Sequence changes in a nanobody against the HIRAN domain-containing protein of Amphimedon queenslandica

Target, HIRAN domain-containing protein (the sequence may be one domain of it): MATSASSSTMSEFSVQSYIRGYHAYMHMWEPFVGEQIQLKKEPDNPHDRFSVAVEKNGLIVGHIPYNLAPTVSAFLSRPRNSGVAEVTGSKVNRGAGYGLEIPCTYKFYGPKPYIDKLKTIFSNLNCDGVL
Starting nanobody: QVQLVESGGGLVQPGGSLRLSCAASGFILSISLMGWYRQAPGKQRELVARFFDDLLTDYADSVKGRFTISGDNAKNTVYLQMNSLKPEDTAVYYCNAVVLQRDEYVRNKEYWGQGTQVTVSS

Co-folded model of the target and the binder:
């Protein structure tokens, strides 16, 4: 029987971004550079079924930005795919009226075909999908 | 404007096949999360299949091996091939699109078609 060794090749991809909504959770944690925090899909979130939370010790401490969330949610739905948020700086207010955010790198791991697709989708998020 | 128009529903005997089409316009299919959902009388709408280009193809357990979702970017159309149909597949089938936005602060737009009836009866 032919092996599937090439389909099992693991790869990684990272994107610089922010953990959103920190102002609502700042009483619960103080992030430090290099801290890795888990990503958790929120399919039961009544405001956004594609929401992906950043979770520490079983508690939500922030969210992935809206434009990334459906893609990350889809990626994390595969059993061999995973991701984390890694803190890269101190809390900031970027002046958009959405409060405090934590700069981070979202790191994704999985088989190369899924990682390659993730890269392609993220490179194309420079335009709106609505024509 | 964004439109999703389903077609291909109908009456079919158990064991039969149908192919549903969702003609899409007003958005870029290849950066959209597409899905088929169904709702039987008295039940909540449930996911049947979802498709995000090559990133994700996923099915409800009840339809795995029988249904296939696919897309044709040239025709801006998503399909649901339904084989080995059973009476419990009877429902209105809805096409769904989650259209990605560039702005990280703006919720992605979600759209639904009007639905197409599938009835499986002997």
């Amino acid at each position: 029987m032919a092996t599937s060794a090439s389909s099992s090749t693991m790869s990684e991809f990272s994107v610089q971004s922010y953990i959103r909504g920190y102002h609502a959770y700042m009483h619960m944690w103080e992030p430090f550079v290099g801290e890795q925090i888990q990503l958790k899909k929120e399919p039961d979130n009544p405001h956004d079924r594609f929401s992906v939370a950043v979770e520490k010790n079983g508690l939500i401490v922030g969210h992935i930005p809206y434009n990334l969330a459906p893609t990350v949610s889809a990626f994390l739905s595969r059993p061999r795919n995973s991701g984390v948020a890694e803190v890269t700086g101190s809390k900031v207010n970027r002046g958009a009226g959405y409060g405090l955010e934590i700069p981070c790198t979202y790191k994704f791991y999985g088989p190369k075909p899924y990682i390659d697709k993730l890269k392609t989708i993220f490179s194309n998020l420079n335009c709106d999908g609505v024509l | 404007q964004v439109q999703l128009v389903e077609s291909g529903g109908g009456l079919v005997q158990p064991g039969g096949s149908l192919r549903l089409s969702c003609a899409a316009s007003g958005f870029i299919l290849s950066i959209s999360l597409m899905g088929w959902y169904r709702q039987a009388p008295g039940k909540q709408r449930e996911l049947v299949a979802r498709f995000f280009d090559d990133l994700l193809t996923d099915y409800a357990d009840s339809v795995k091996g029988r249904f296939t979702i696919s897309g044709d970017n040239a025709k801006n159309t998503v399909y649901l091939q339904m084989n080995s149909l059973k009476p419990e597949d009877t429902a209105v089938y809805y096409c769904n699109a989650v259209v990605l936005q560039r702005d990280e602060y703006v919720r992605n737009k979600e759209y639904w078609g009007q639905g197409t009836q599938v009835t499986v009866s002997s």

The nanobody (VHH) covers a site made largely of target helices, with F50, P70, T71, A74, F75, K117 and I121 forming a greasy surface broken by the positive charge of K117. Around it lie polar and charged groups: R49, Y66, N67, R94 and E101. In the starting model, CDR1 residue L33 rests on target F50, while CDR2 places F52 and L55 on the helices and D53 against K117. CDR3 reaches the rest: L100 touches target P70 and L125, Y105 lies among R94, Y98 and E101, N108 bonds to the backbone of Y66, and E110 forms a salt bridge with R49. CDR1 also meets the target's C-terminal tail, G129 to L131. Residues are numbered sequentially along each chain shown. The structures here, and every effect on binding, are a prediction model's reasonable estimates; none has been measured. The template is the best-ranked design so far, and each candidate is compared with it.

The first candidate carries the CDR3 replacements Q101H and V106I. It is predicted to be tolerated, ranking level with the template, which stays unchanged. Q101 only grazes target N67 and D128, and V106 only grazes Y66; histidine and isoleucine do the same. L100 loses its contact with target L125. The small effect probably reflects how little either side chain contributes at these places.

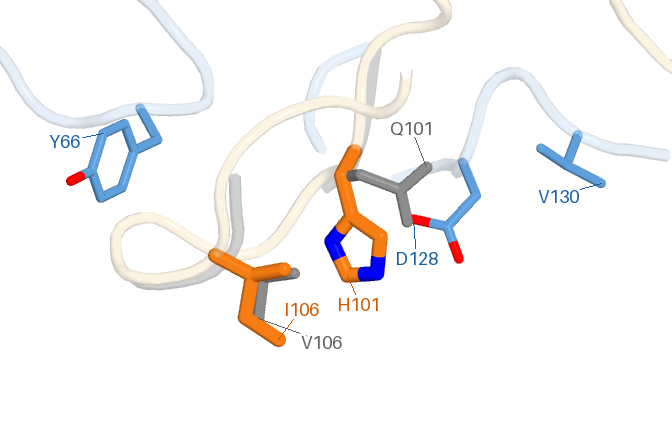
Close-up of Q101H and V106I with target residues Y66, D128 and V130; the old side chains are gray, the new ones orange and the target's residues blue. Only one of the repeated predictions is pictured each time, with dashes for its possible hydrogen bonds; a bond that most other predictions lack is treated as absent in the text.

The next candidate combines D103N and N108I, both in CDR3. It is predicted to destabilize the complex strongly, so neither replacement is kept. In the template, the N108 side chain hydrogen-bonds to the backbone of target Y66. Isoleucine cannot make that bond and rests on P70 instead, which may explain part of the loss. D103 has only marginal contact before and after its change to asparagine. Bonds from R50 to target S77 and from N96 to R49 also disappear, and the two replacements cannot be judged separately.

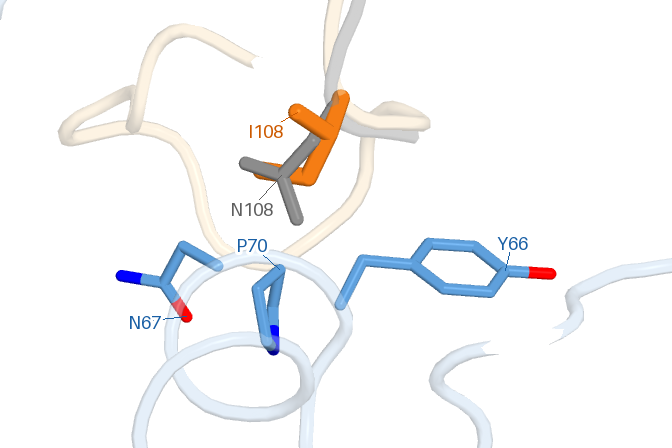
Close-up of N108I with target residues Y66, N67 and P70.

L33Y, in CDR1, is tested alone. It is favored by the calculation and becomes part of the template. Leucine touches only target F50, whereas tyrosine covers F50 and P70 and its side chain hydrogen-bonds to the backbone of P70 and A74. A larger aromatic ring with a polar hydroxyl plausibly suits this spot, where greasy side chains lie beside exposed backbone. The gain comes despite the loss of the bond between R50 and target S77.

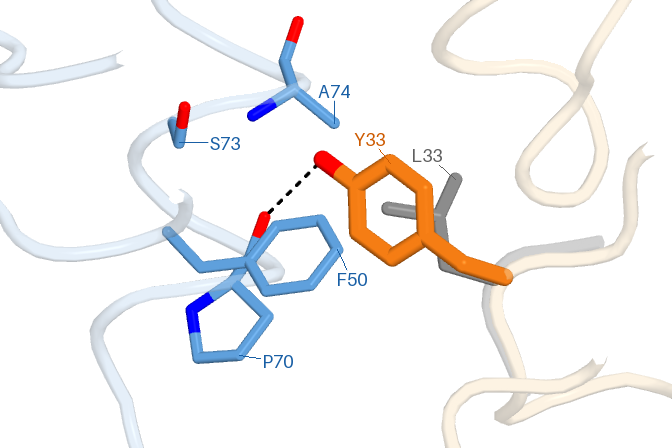
Close-up of L33Y with target residues F50, P70, S73 and A74.

Another candidate brings together G26S in CDR1 and N108R and E110Y in CDR3. It ranks far worse, and the template keeps all three original residues. R108 gains a salt bridge with target D48, touches F50 and P70, and still bonds to the backbone of Y66. Y110, however, has no lasting contact, so the salt bridge between E110 and target R49 is gone. S26 also lacks the backbone bond that G26 made to L131. Leaving R49 without its acidic partner is a likely cost, though the model does not isolate it.

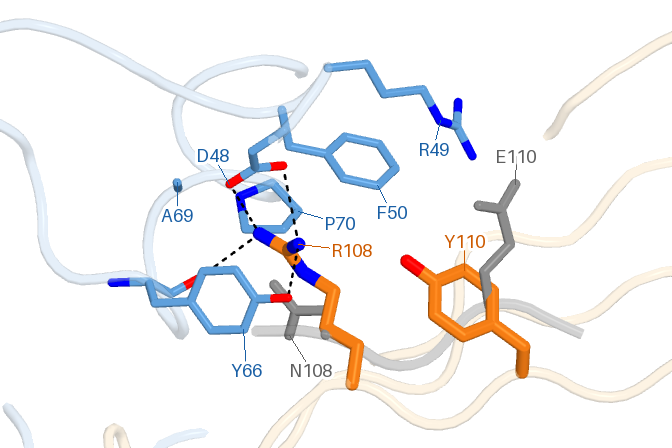
Close-up of N108R and E110Y with target residues D48, R49, F50, Y66, A69 and P70.

I31N and Y33L change CDR1 together. This pair makes a poorer predicted binder, and Y33 and I31 remain. L33 returns to touching target F50 alone, without P70 or the hydrogen bonds to the backbone of P70 and A74. N31 gives up the contact of I31 with G129 and only brushes N124. The loss is consistent with L33Y being an improvement, since leucine has no hydroxyl to bond with, but I31N may share the blame.

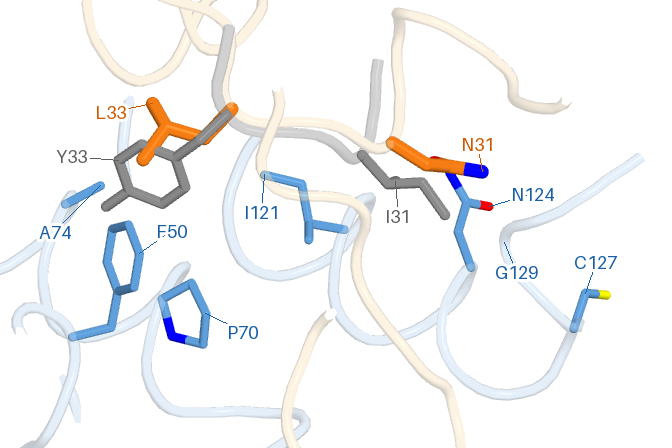
Close-up of Y33L and I31N with target residues F50, P70, A74, I121, N124, C127 and G129.

The following candidate enlarges two side chains, Y33W in CDR1 and L55F in CDR2. The calculation finds no real difference, and neither is carried forward. W33 covers target F50, P70 and A74 and keeps a bond to the backbone of P70, but not the one to A74. F55 spreads over A74, F75, Y114, K117, L118 and I121, a wider area than leucine covers. The added contact does not translate into a better ranking, and the contacts do not show why.

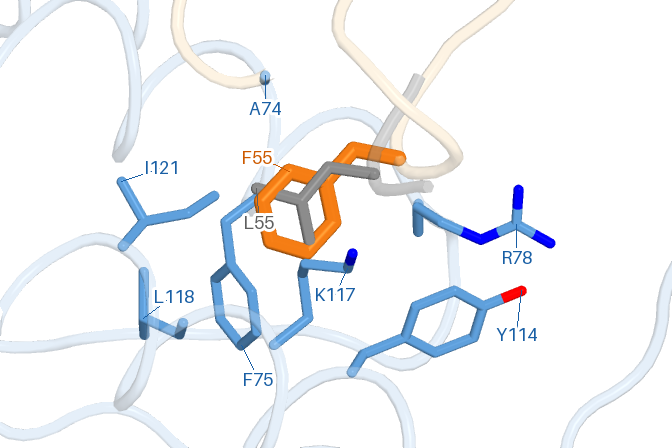
Close-up of L55F with target residues A74, F75, R78, Y114, K117, L118 and I121.

N96F and L100P, both in CDR3, come next. Together they are predicted to be damaging, and the template is unchanged. N96 hydrogen-bonds to target R49; phenylalanine has no polar group to do so and only skims it. P100 still meets L125 but loses P70, perhaps because proline is smaller than leucine. E104 also ends up close to target E101, which has the same charge.

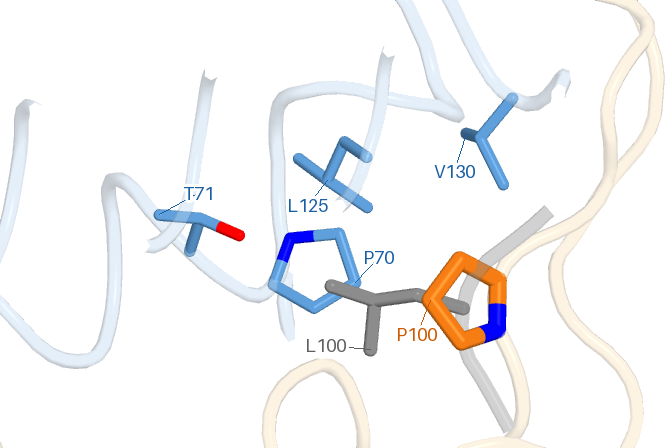
Close-up of L100P with target residues P70, T71, L125 and V130.

A further candidate joins Y33L in CDR1 to R102H and Y105L in CDR3. It ranks worse, and none of the three is adopted. Y105 lies against target R20, A96, Y98 and E101 and hydrogen-bonds to R94 and E101; L105 keeps only greasy contact, with G97 and Y98. H102 still bonds to the backbone of N126 but lacks the salt bridge that R102 makes with D128. L33 again loses the polar contacts of tyrosine. Less hydrogen bonding is a reasonable common thread, but the three changes cannot be separated.

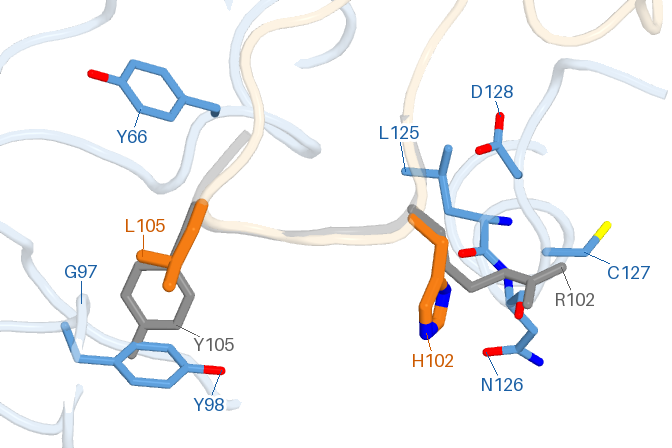
Close-up of R102H and Y105L with target residues Y66, G97, Y98, L125, N126, C127 and D128.

F52M in CDR2 is paired with E104T in CDR3. The pair is predicted to stabilize the complex, and both replacements enter the template. M52 keeps target T71 and A74 but drops I121. T104 touches P65 and N67 while giving up the salt bridge of E104 with R94 and its backbone bonds to R20 and Y66. Elsewhere, the backbone of S30 now bonds to K117 and I31 reaches I121 and N124, while contacts with the C-terminal tail are lost. On paper this is a costly exchange; one possible reason for the gain is that an uncharged residue at 104 avoids repulsion from nearby E101.

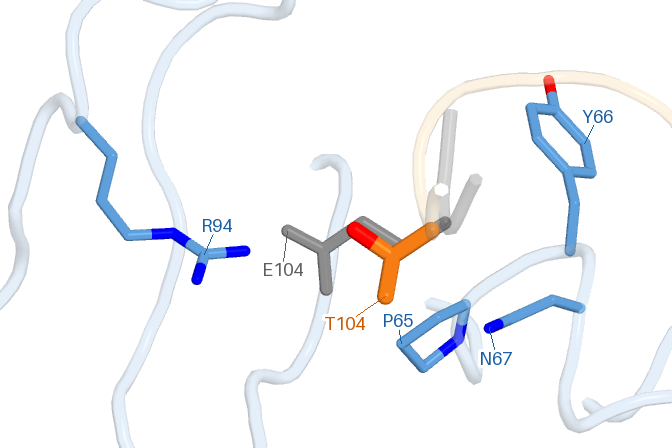
Close-up of E104T with target residues P65, Y66, N67 and R94.

L55I and L56M alter neighboring CDR2 residues. The candidate is strongly disfavored by the calculation, and both leucines stay. L55 rests on target A74, F75, Y114 and K117, but I55 moves to P113 and Y114. M56 leaves A74 for K117. All these side chains are greasy, so the difference probably lies in shape and fit rather than polarity.

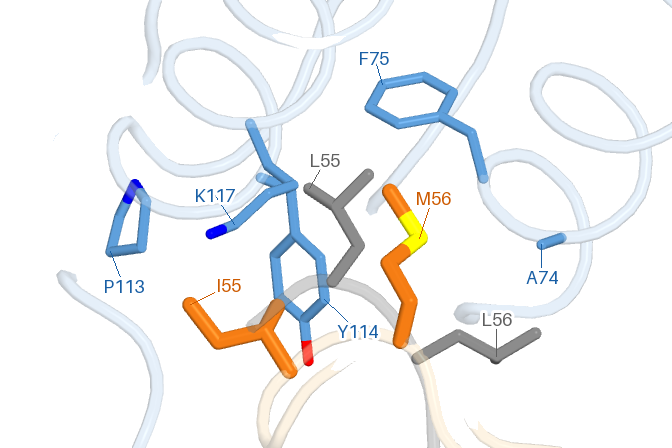
Close-up of L55I and L56M, with the old binder laid onto the new pose, and target residues A74, F75, P113, Y114 and K117.

S30D and Y33N in CDR1 are combined with D53E in CDR2. This candidate is a much poorer predicted binder, and the template is retained. The whole nanobody shifts on the target. E53 preserves the salt bridge with K117, so that charge pair alone does not hold the arrangement. N33 loses F50 and barely meets P70, as might be expected when a small polar side chain replaces an aromatic one. D30 makes no lasting contact, and the bond from the backbone of S30 to K117 is gone.

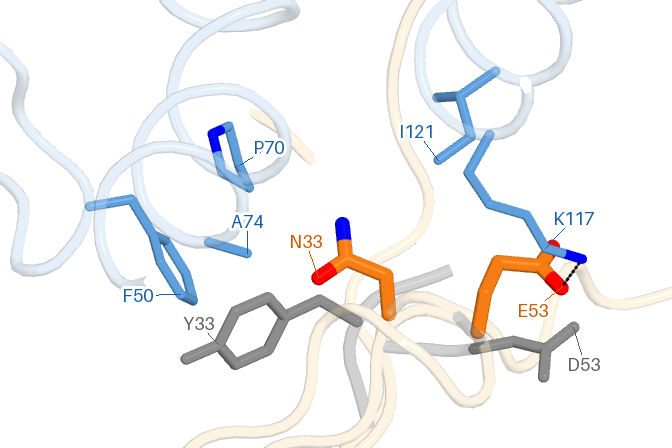
Close-up of D53E and Y33N with target residues F50, P70, A74, K117 and I121.

L56F in CDR2 is tested with T104E in CDR3. The result is predicted to be damaging, and L56 and T104 are kept. F56 holds target A74 and adds S77. E104 recovers the salt bridge with R94 and the backbone bond to Y66, and contacts with the C-terminal tail return as well. Yet E104 again sits near E101, and repulsion between like charges may outweigh those gains. The role of L56F remains open.

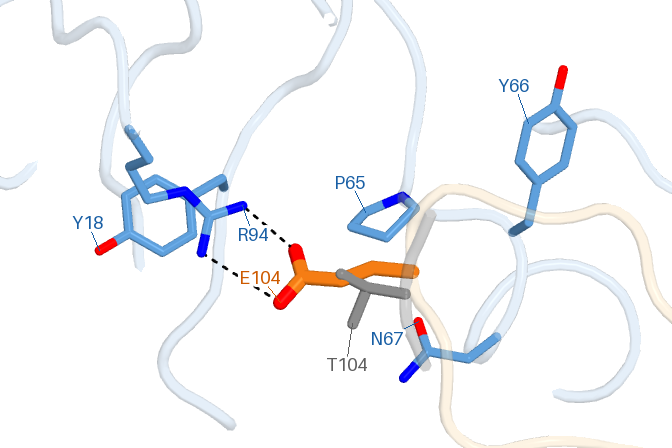
Close-up of T104E with target residues Y18, P65, Y66, N67 and R94.

The next set is L55V and L56E in CDR2 with R102K in CDR3. It ranks far worse, and nothing is carried forward. The model does not settle on a dependable placement for this candidate, so its new contacts cannot be read. In the template, L55 and L56 both touch target A74, and R102 bonds to the backbone of N124. A charged glutamate facing a greasy surface is a plausible problem, but the model cannot assign the loss to it.

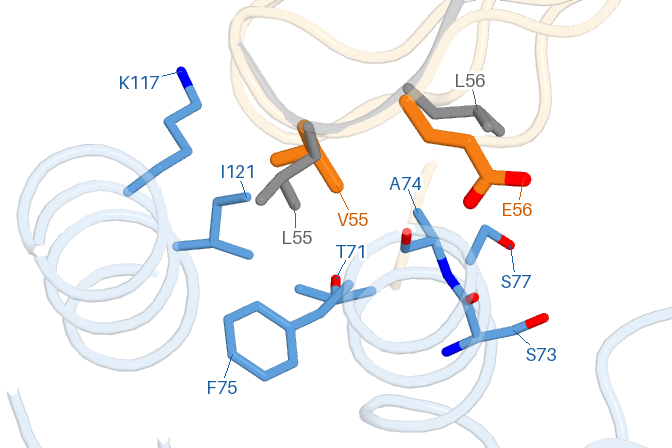
Close-up of L55V and L56E, with the variant laid onto the earlier design's pose, and target residues T71, S73, A74, F75, S77, K117 and I121.

D54S is a single CDR2 replacement. It is predicted to destabilize the complex, so D54 stays. The aspartate lies against target K117, whereas serine makes no lasting contact, probably because it is smaller. M52 also loses A74, and L55 loses F75.

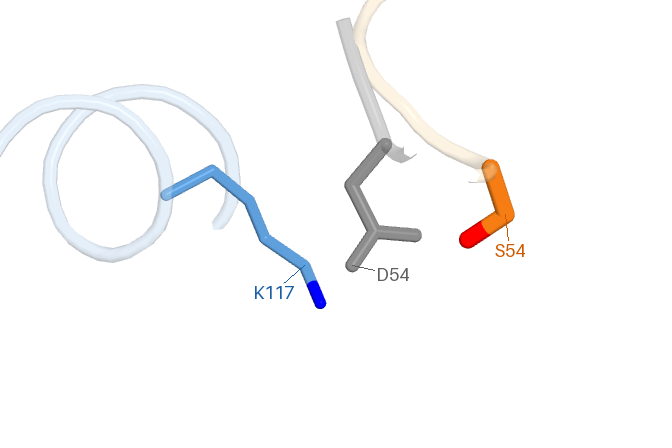
Close-up of D54S with target residue K117.

R50K and D54M in CDR2 are joined by Q101S in CDR3. The combination is predicted to be advantageous, and all three enter the template. M54 touches target P113 as well as K117, so a longer, greasy side chain may serve better here than a short acidic one. K50, like R50 before it, makes no lasting contact. S101 keeps the backbone bond to N67, although R102 loses its own. D54M shows the clearest change in contact, but its share of the gain is not isolated.

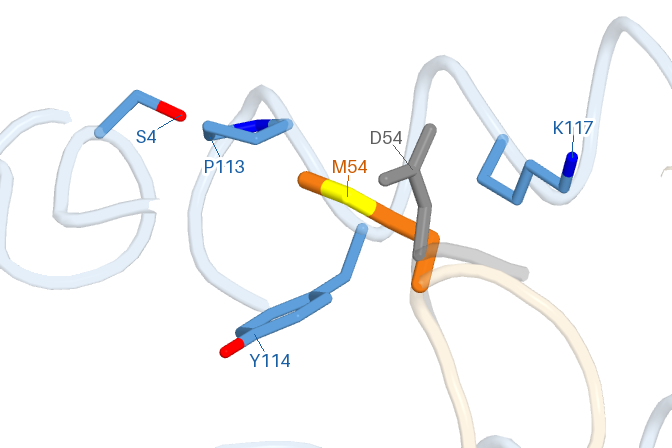
Close-up of D54M with target residues S4, P113, Y114 and K117.

This last template is the best design overall. It carries L33Y, R50K, F52M, D54M, Q101S and E104T, and it ranks far better than the starting nanobody by prediction.

Best design: QVQLVESGGGLVQPGGSLRLSCAASGFILSISYMGWYRQAPGKQRELVAKFMDMLLTDYADSVKGRFTISGDNAKNTVYLQMNSLKPEDTAVYYCNAVVLSRDTYVRNKEYWGQGTQVTVSS

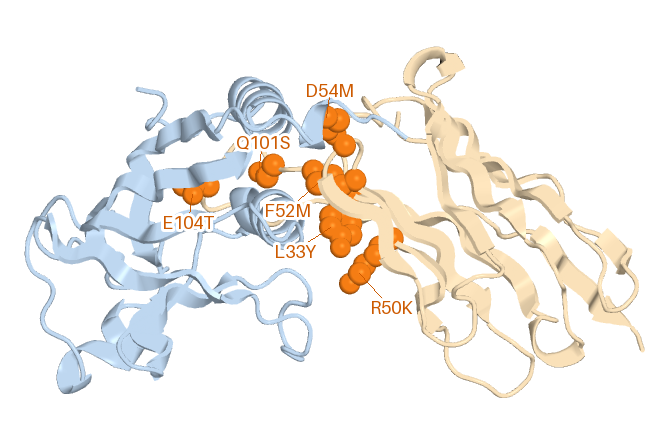
The whole final complex, with the target pale blue, the binder pale orange and the side chains that differ from the start shown as orange spheres.

Taken together, the predictions favor a binder that lays greasy side chains over the target's helices and places polar groups around them. At position 33 they favor a large aromatic residue: tyrosine improves on leucine when tested alone, tryptophan is tolerated alongside L55F, and sets containing leucine or asparagine there fare worse. Positions 55 and 56 appear to need leucine against A74 and its neighbors. Phenylalanine at 55 is tolerated, but the sets with isoleucine or valine at 55, or with methionine, phenylalanine or glutamate at 56, all lose ground. Position 54 needs enough length to reach K117; serine fails alone, and methionine appears in a favored set.

In CDR3, the predictions favor keeping Y105 beside R94 and E101, N108 at the backbone of Y66, and E110 opposite R49, although each was changed only in company. At 104, uncharged threonine accompanies a gain and the return of glutamate a loss, which argues for caution in placing an acid near E101, even with R94 in reach. Contacts with the C-terminal tail seem dispensable, since they vanish in one improvement and return in a poorer candidate. More contact is not by itself a better predicted interface: what matters is whether size, charge and polarity suit the target residues each position meets.